User: The target is plant intracellular Ras-group-related LRR protein 8, from Mesangiospermae.

Target sequence: MKLTTLPPGLGSLTSLRQLHVANNKLTSLPNEIGFLTRLEVLKADNNRITTIPACIGECGSLVEALHFSNNGLKSLPCTLFKHRLQLATLDLHNTEITMDLLREFEGWEDFDERRRSKHQKQVDFRVNSAAFDEGADKN

Starting binder: SDIYELTLDGDNGQIIFSVDGKKYIFYSEDDGKFVPYISEDDEDLDEDAISDITFTYDKNSDELELQ

A model of the two together, with the target as the first chain:
């Protein structure tokens, strides 16, 4: 089973705390995920996601983990770091996201300060510092 | 019912979710319907909680429906 879309009906699971949708062929996530106001963990590794819905950036409960490794991401929701002061894991490796892009986001400086603080549990933060795959996506 | 965790991992061909701390595993049948696997040895499983949840996979479109 390799999903290309997620059912919008997932938005009715309003008690959901963790959603794991890794290893599919997803190109996007449904906007109905914004109804998951208790969601703490979202893992979407190894998909073909190019954009993350804006509602994910507004979801303040996503404070444990966000995993989007091995996707075609070129940008993030503009409010992502504004609401992520307590996030324990952010995994963006093997995407087109770079440190230069991240520095332009509102709230990045506060998030970066927290993840570097020696008085706090360290954030598991991963951004690709390795070779850029020049758009050689498998079709 | 209160579903706390949902896994739709494409590598395992399984749908896994947790209801009230109990794990339910759905397996794909030959026709693309996912049916729940409930261990008969676990009396604490609430079969009514899972009867309201239906996953249907269309193998031609790779689309999943939740009802």
């Amino acid at each position: 089973m390799k999903l290309t879309t997620l059912p919008p009906g997932l938005g009715s699971l309003t008690s959901l705390r963790q959603l794991h949708v890794a290893n599919n062929k997803l190109t996007s996530l449904p906007n109905e995920i914004g109804f998951l106001t208790r969601l703490e963990v979202l893992k979407a590794d190894n998909n073909r996601i190019t954009t993350i819905p804006a509602c994910i950036g507004e979801c303040g409960s996503l404070v444990e983990a966000l995993h989007f490794s091995n996707n075609g991401l070129k940008s993030l929701p503009c409010t992502l770091f504004k609401h992520r002061l307590q996030l324990a894991t952010l995994d963006l490796h093997n995407t087109e996201i770079t440190m230069d892009l991240l520095r332009e986001f509102e709230g990045w400086e506060d998030f970066d300060e927290r993840r570097r603080s020696k008085h706090q549990k360290q954030v598991d933060f991963r951004v690709n510092s390795a070779a850029f795959d020049e758009g050689a996506d498998k079709n | 019912s209160d579903i706390y965790e949902l896994t739709l991992d494409g590598d395992n061909g399984q749908i896994i979710f947790s209801v009230d701390g109990k794990k339910y595993i759905f397996y794909s049948e030959d026709d693309g319907k996912f049916v729940p696997y409930i261990s008969e040895d676990d009396e604490d499983l609430d079969e009514d909680a899972i009867s309201d949840i239906t996953f249907t996979y269309d193998k031609n479109s790779d689309e999943l429906e939740l009802q």

All structures and binding outcomes here are computed predictions, with no experimental measurement behind them.

What does D9F, in the binder's first strand, do?

Reply: Predicted affinity increases. The aspartate hydrogen-bonds to target N23, whereas phenylalanine lies against target M1 and L3. Some contacts elsewhere disappear, including a backbone hydrogen bond from binder G10 to target A22. In this sequence context, the added nonpolar contact may outweigh those losses. D9F becomes the working design.

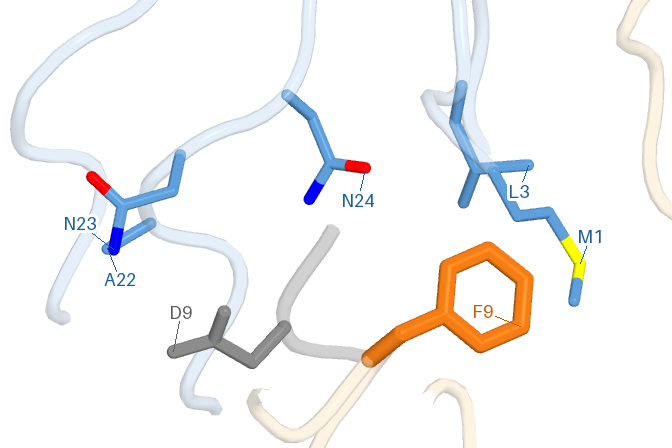
D9F near target M1, L3 and N23, with the old side chain gray, the new one orange and target residues blue. The close-ups each come from a single predicted structure, whose polar contacts are dashed; a bond that most other predictions lack is treated as absent in the text.

User: What about adding E5I+F17L+S28L?

Reply: This variant ranks better, and all three mutations carry forward. In the binder's third strand, L28 reaches target M1, where serine had no steady contact. Binder I5 rests against target Q18 just as glutamate did, and position 17 makes no lasting target contact either way. Covering the greasy methionine could help, as could isoleucine's preference for strands, but the contributions cannot be separated.

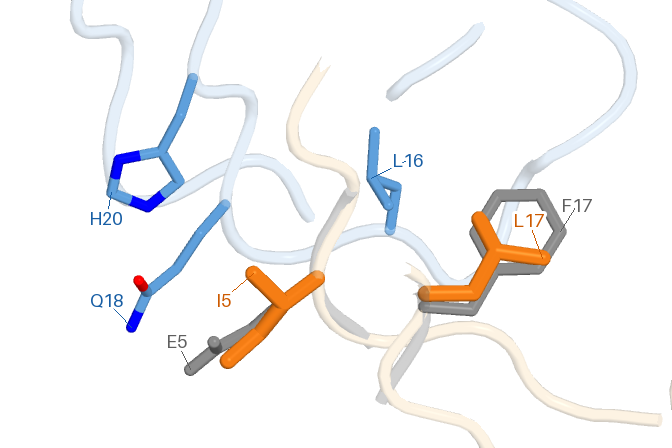
E5I and F17L, shown with target L16, Q18 and H20.

User: How does the charge reversal E63K fare?

Reply: Predicted binding is essentially unchanged, so the working design keeps E63. This sixth-strand glutamate only grazes target L3, T4 and T5, and lysine likewise brushes the threonines. Such light contact with uncharged residues probably gives neither charge an advantage.

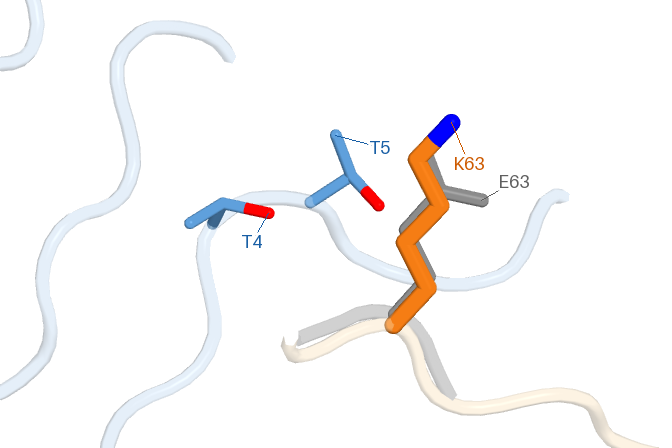
E63K beside target T4 and T5.

User: And L66D, farther along that strand?

Reply: Predicted affinity decreases sharply. Binder L66 nestles against target P7, G9, L10 and L13, a largely nonpolar patch of loop and helix. With aspartate, the binder has no reliable placement. A likely reason is the cost of pulling a carboxylate out of water onto a surface with no compensating charge.

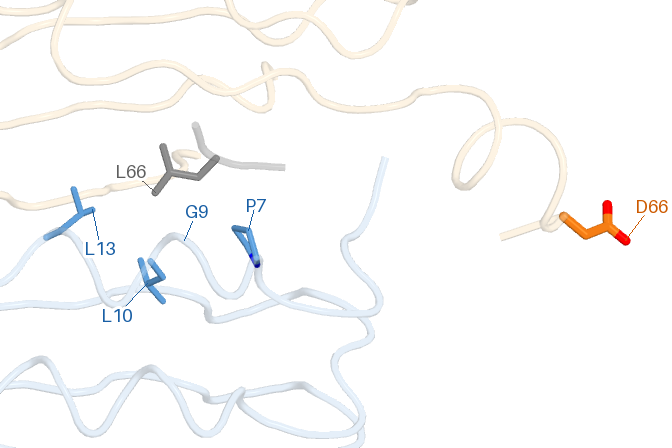
L66D superimposed on the working design's pose, with target P7, G9, L10 and L13.

User: What happens with F9L?

Reply: It ranks about the same, and the working design keeps F9. Phenylalanine contacts target M1, K2 and L3, while leucine retains M1 and L3. Neither the aromatic ring nor its contact with target K2 appears necessary.

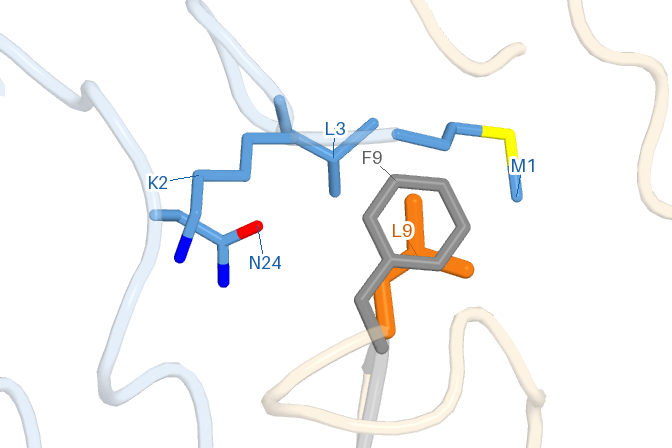
F9L with target M1, K2, L3 and N24.

User: How does T7N+L8H+L66V compare?

Reply: The calculation strongly disfavors it. In the working design, binder T7 leans on target H20, and binder L66 covers the patch around target L10. Binder L8 fits against target L3 and V21, while its backbone hydrogen-bonds to target H20 and N24. The variant yields no trustworthy arrangement. Poorer nonpolar packing is plausible, but this comparison cannot single out a mutation.

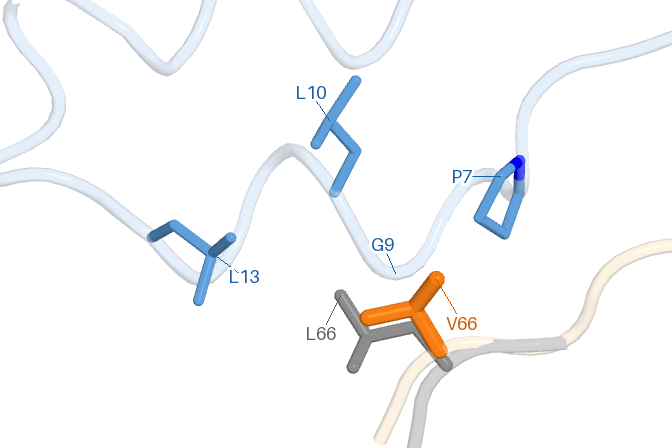
L66V overlaid on the working design's pose, near target P7, G9, L10 and L13.

User: What does L8H do alone?

Reply: Predicted binding is far weaker, and the binder's position becomes uncertain. Histidine's flat, polar ring probably suits target L3 and V21 poorly, and it might also disturb the backbone pairing with target H20. This mutation is enough for a large loss, though that does not show T7N or L66V to be harmless.

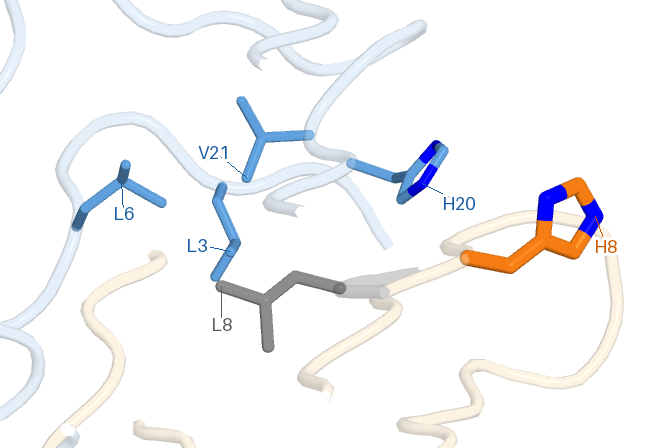
L8H placed on the working design's pose, among target L3, L6, H20 and V21.

User: What about D62P, in the sixth strand?

Reply: It is predicted to diminish binding. Binder D62 is hydrogen-bonded to target T4, including backbone to backbone, whereas proline makes only glancing contact there. Proline lacks an amide hydrogen and restricts backbone shape, either of which could explain the lost pairing. D62 stays.

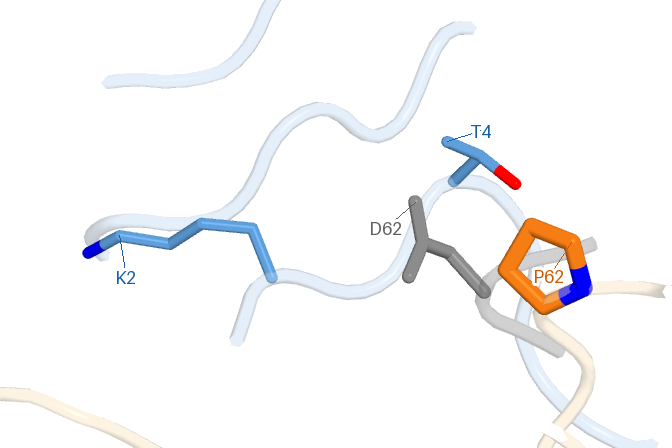
D62P alongside target K2 and T4.

User: And L64P?

Reply: This one ranks far worse. Binder L64, also in the sixth strand, sits against target L3 and P7. The proline variant cannot be placed with confidence, so the cause is an inference: it may both remove leucine's nonpolar reach and distort the strand.

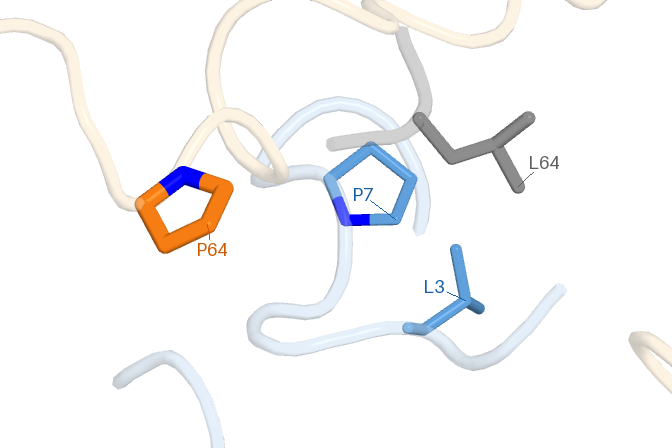
L64P mapped onto the working design's pose, with target L3 and P7.

User: What is the outcome for I3V+L6F+L8R?

Reply: Predicted affinity decreases greatly. Before the change, binder I3 pairs its backbone with target L16. Binder L6 pairs with target Q18 and H20 while its side chain meets target L16 and L19. Afterward, no dependable complex emerges. Arginine at position 8 would bring charge to target L3 and V21, and phenylalanine might crowd its site, but neither effect is isolated.

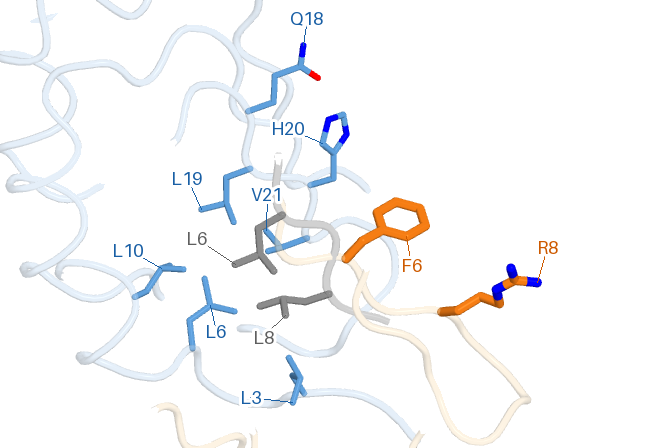
L8R and L6F overlaid on the working design's pose, with target L3, Q18, L19, H20 and V21.

User: How about I5Y+L6I+T7H, all in the first strand?

Reply: The ranking hardly moves, and the working design stays as it is. Binder Y5 touches target H20 as well as Q18, and binder H7 keeps threonine's contact with target H20. Binder I6 preserves both the packing with target L16 and L19 and the backbone pairing. Binder I3 also picks up target L13. This stretch seems to accept side chains that leave the pairing intact, though the extra contacts bring no evident net gain.

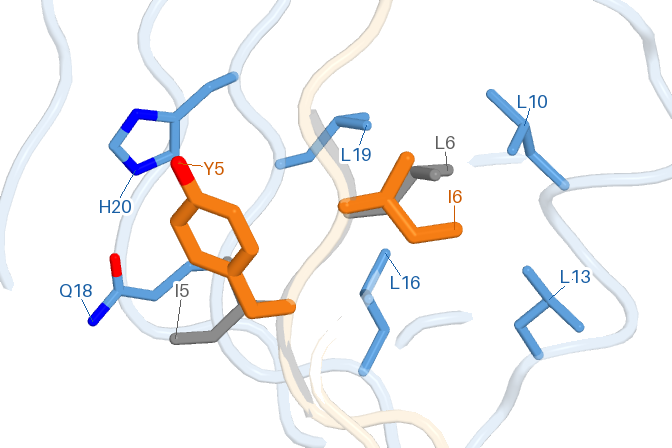
L6I and I5Y with target L16, Q18, L19 and H20.

User: What does L64A do?

Reply: It is predicted to diminish binding substantially. Alanine still touches target P7 but no longer reaches target L3, and new packing between binder D62 and target T4 does not compensate. Because alanine keeps an ordinary backbone, this suggests that leucine's nonpolar bulk matters in itself, beyond any distortion from proline.

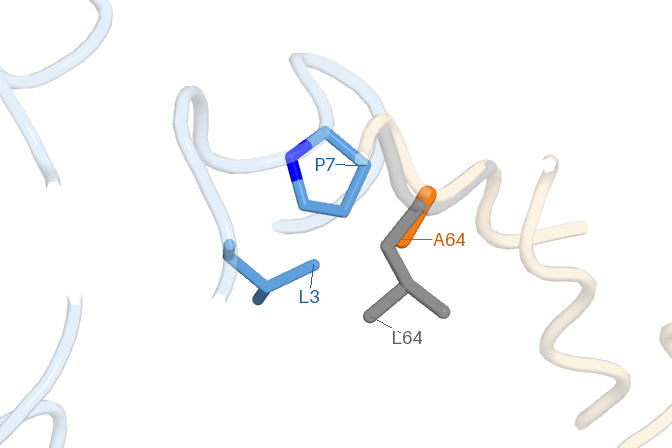
L64A next to target L3 and P7.

User: And L66P?

Reply: Predicted binding is much weaker. Leucine's contacts with target P7, G9, L10 and L13 vanish, and proline forms nothing persistent in their place, although binder F55 now meets target P7. Together with L66D, this points to a need for a side chain that extends over the nonpolar patch.

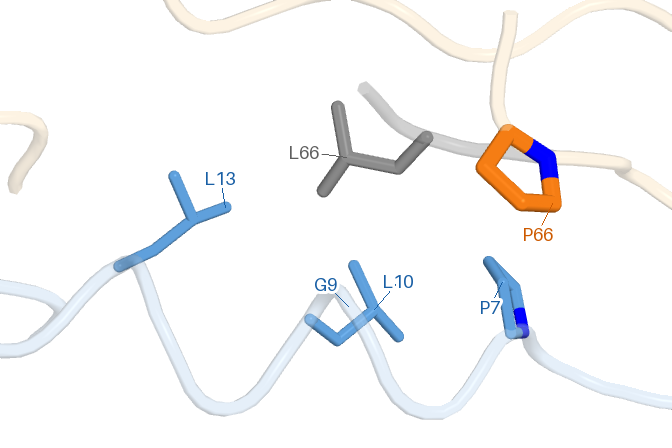
L66P with target P7, G9, L10 and L13.

User: What happens with F9D, which restores the starting residue?

Reply: The calculation favors it, and it becomes the working design. Aspartate gives up the ring's packing with target M1, K2 and L3 and only skims M1. In the adjoining loop, however, binder G10 gains a backbone hydrogen bond with target M1, and binder D11 a salt bridge with target K2.

The opposite swap was favored before E5I+F17L+S28L entered, so the preference seems to depend on context. Perhaps the ring is dispensable once binder L28 covers target M1, and removing it lets the loop settle differently.

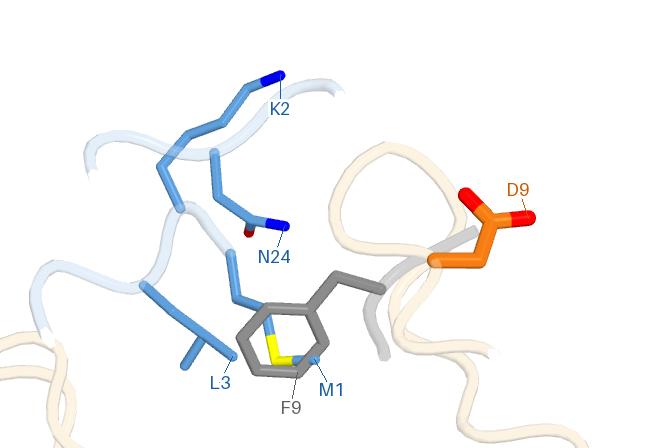
F9D near target M1, K2, L3 and N24.

User: How does Y4E fare on that background?

Reply: It ranks worse, so Y4 stays. This first-strand tyrosine rests on target S15 and pairs its backbone with target R17 and Q18. The variant docks differently, with glutamate lightly touching target T4 and T5 instead. Tyrosine may help hold the strand in register, although the contacts do not explain the new placement.

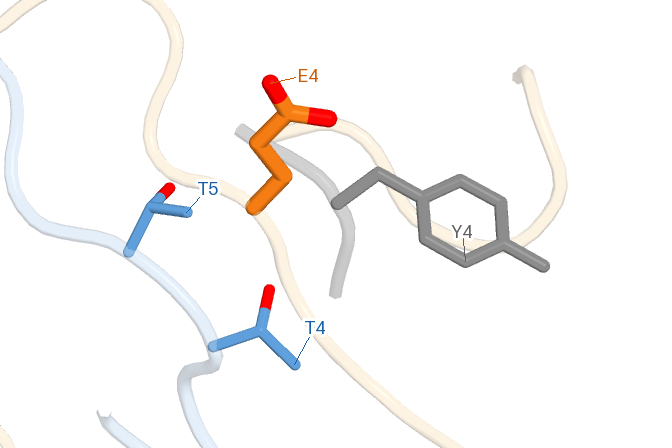
Y4E with target T4 and T5, the previous binder superimposed on the new pose.

User: What about L8M+Y57V+L66S?

Reply: Predicted affinity decreases steeply. Binder M8 keeps leucine's contacts and adds target L6 and N24. In the fifth strand, binder V57 retains target L3 but trades M1 for P7, while binder S66 loses hold of the patch around target L10.

The binder also shifts. Its I53 and F55 gain contact with target L13 and P7, respectively, but its G10 and F34 leave target M1, and its S61 loses a hydrogen bond to target T4. L66S is a reasonable suspect given the other mutations there, though its share is unresolved.

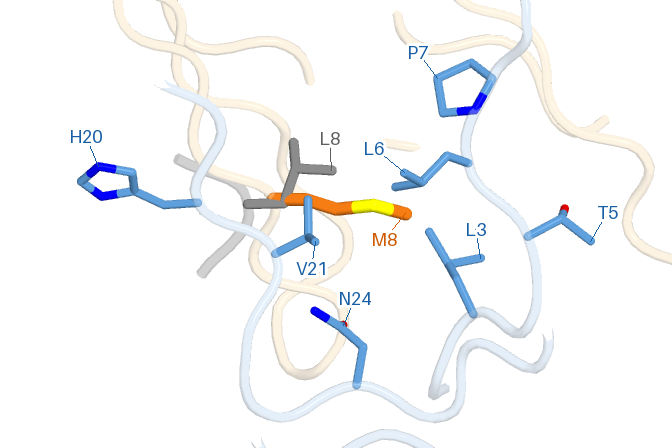
L8M among target L3, L6, H20, V21 and N24.

User: Which design ranks best overall?

Reply: The working design carrying E5I+F17L+S28L, with position 9 back to aspartate. Its predicted binding is far stronger than the starting binder's, and its interface is modelled with confidence.

Final sequence: SDIYILTLDGDNGQIILSVDGKKYIFYLEDDGKFVPYISEDDEDLDEDAISDITFTYDKNSDELELQ

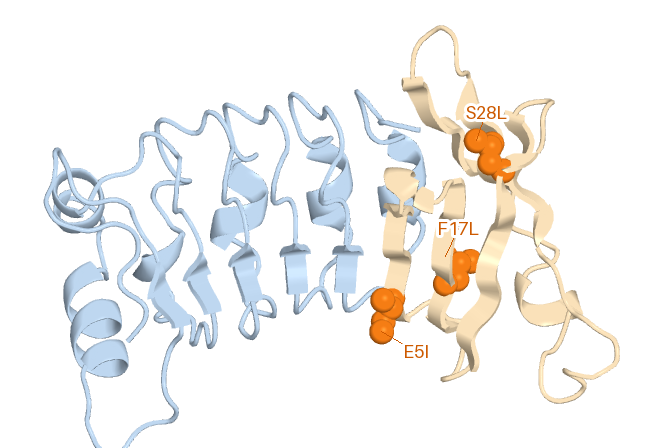
The whole final complex, with the target pale blue, the binder pale orange and the side chains of E5I+F17L+S28L as orange spheres.

User: What does this target want from a binder?

Reply: The predictions favor backbone pairing supported by nonpolar side chains. Binder I3, Y4, L6 and L8 pair along target L16 to H20, and binder D62 pairs with target T4. Leucine is the preferred residue among those tried at binder position 8, against target L3 and V21; at 64, against target L3 and P7; and at 66, over target P7, G9, L10 and L13.

The favored design also surrounds target M1 with binder L28, F34 and Y57, and offers acidic D11 to target K2. Binder positions 5 to 7 and 63 tolerate some change, while the preference at 9 depends on the rest of the sequence.

The calculations argue against polar or charged residues at binder positions 8 and 66, a side chain as short as alanine at 64, glutamate in place of Y4, and proline at 62, 64 or 66.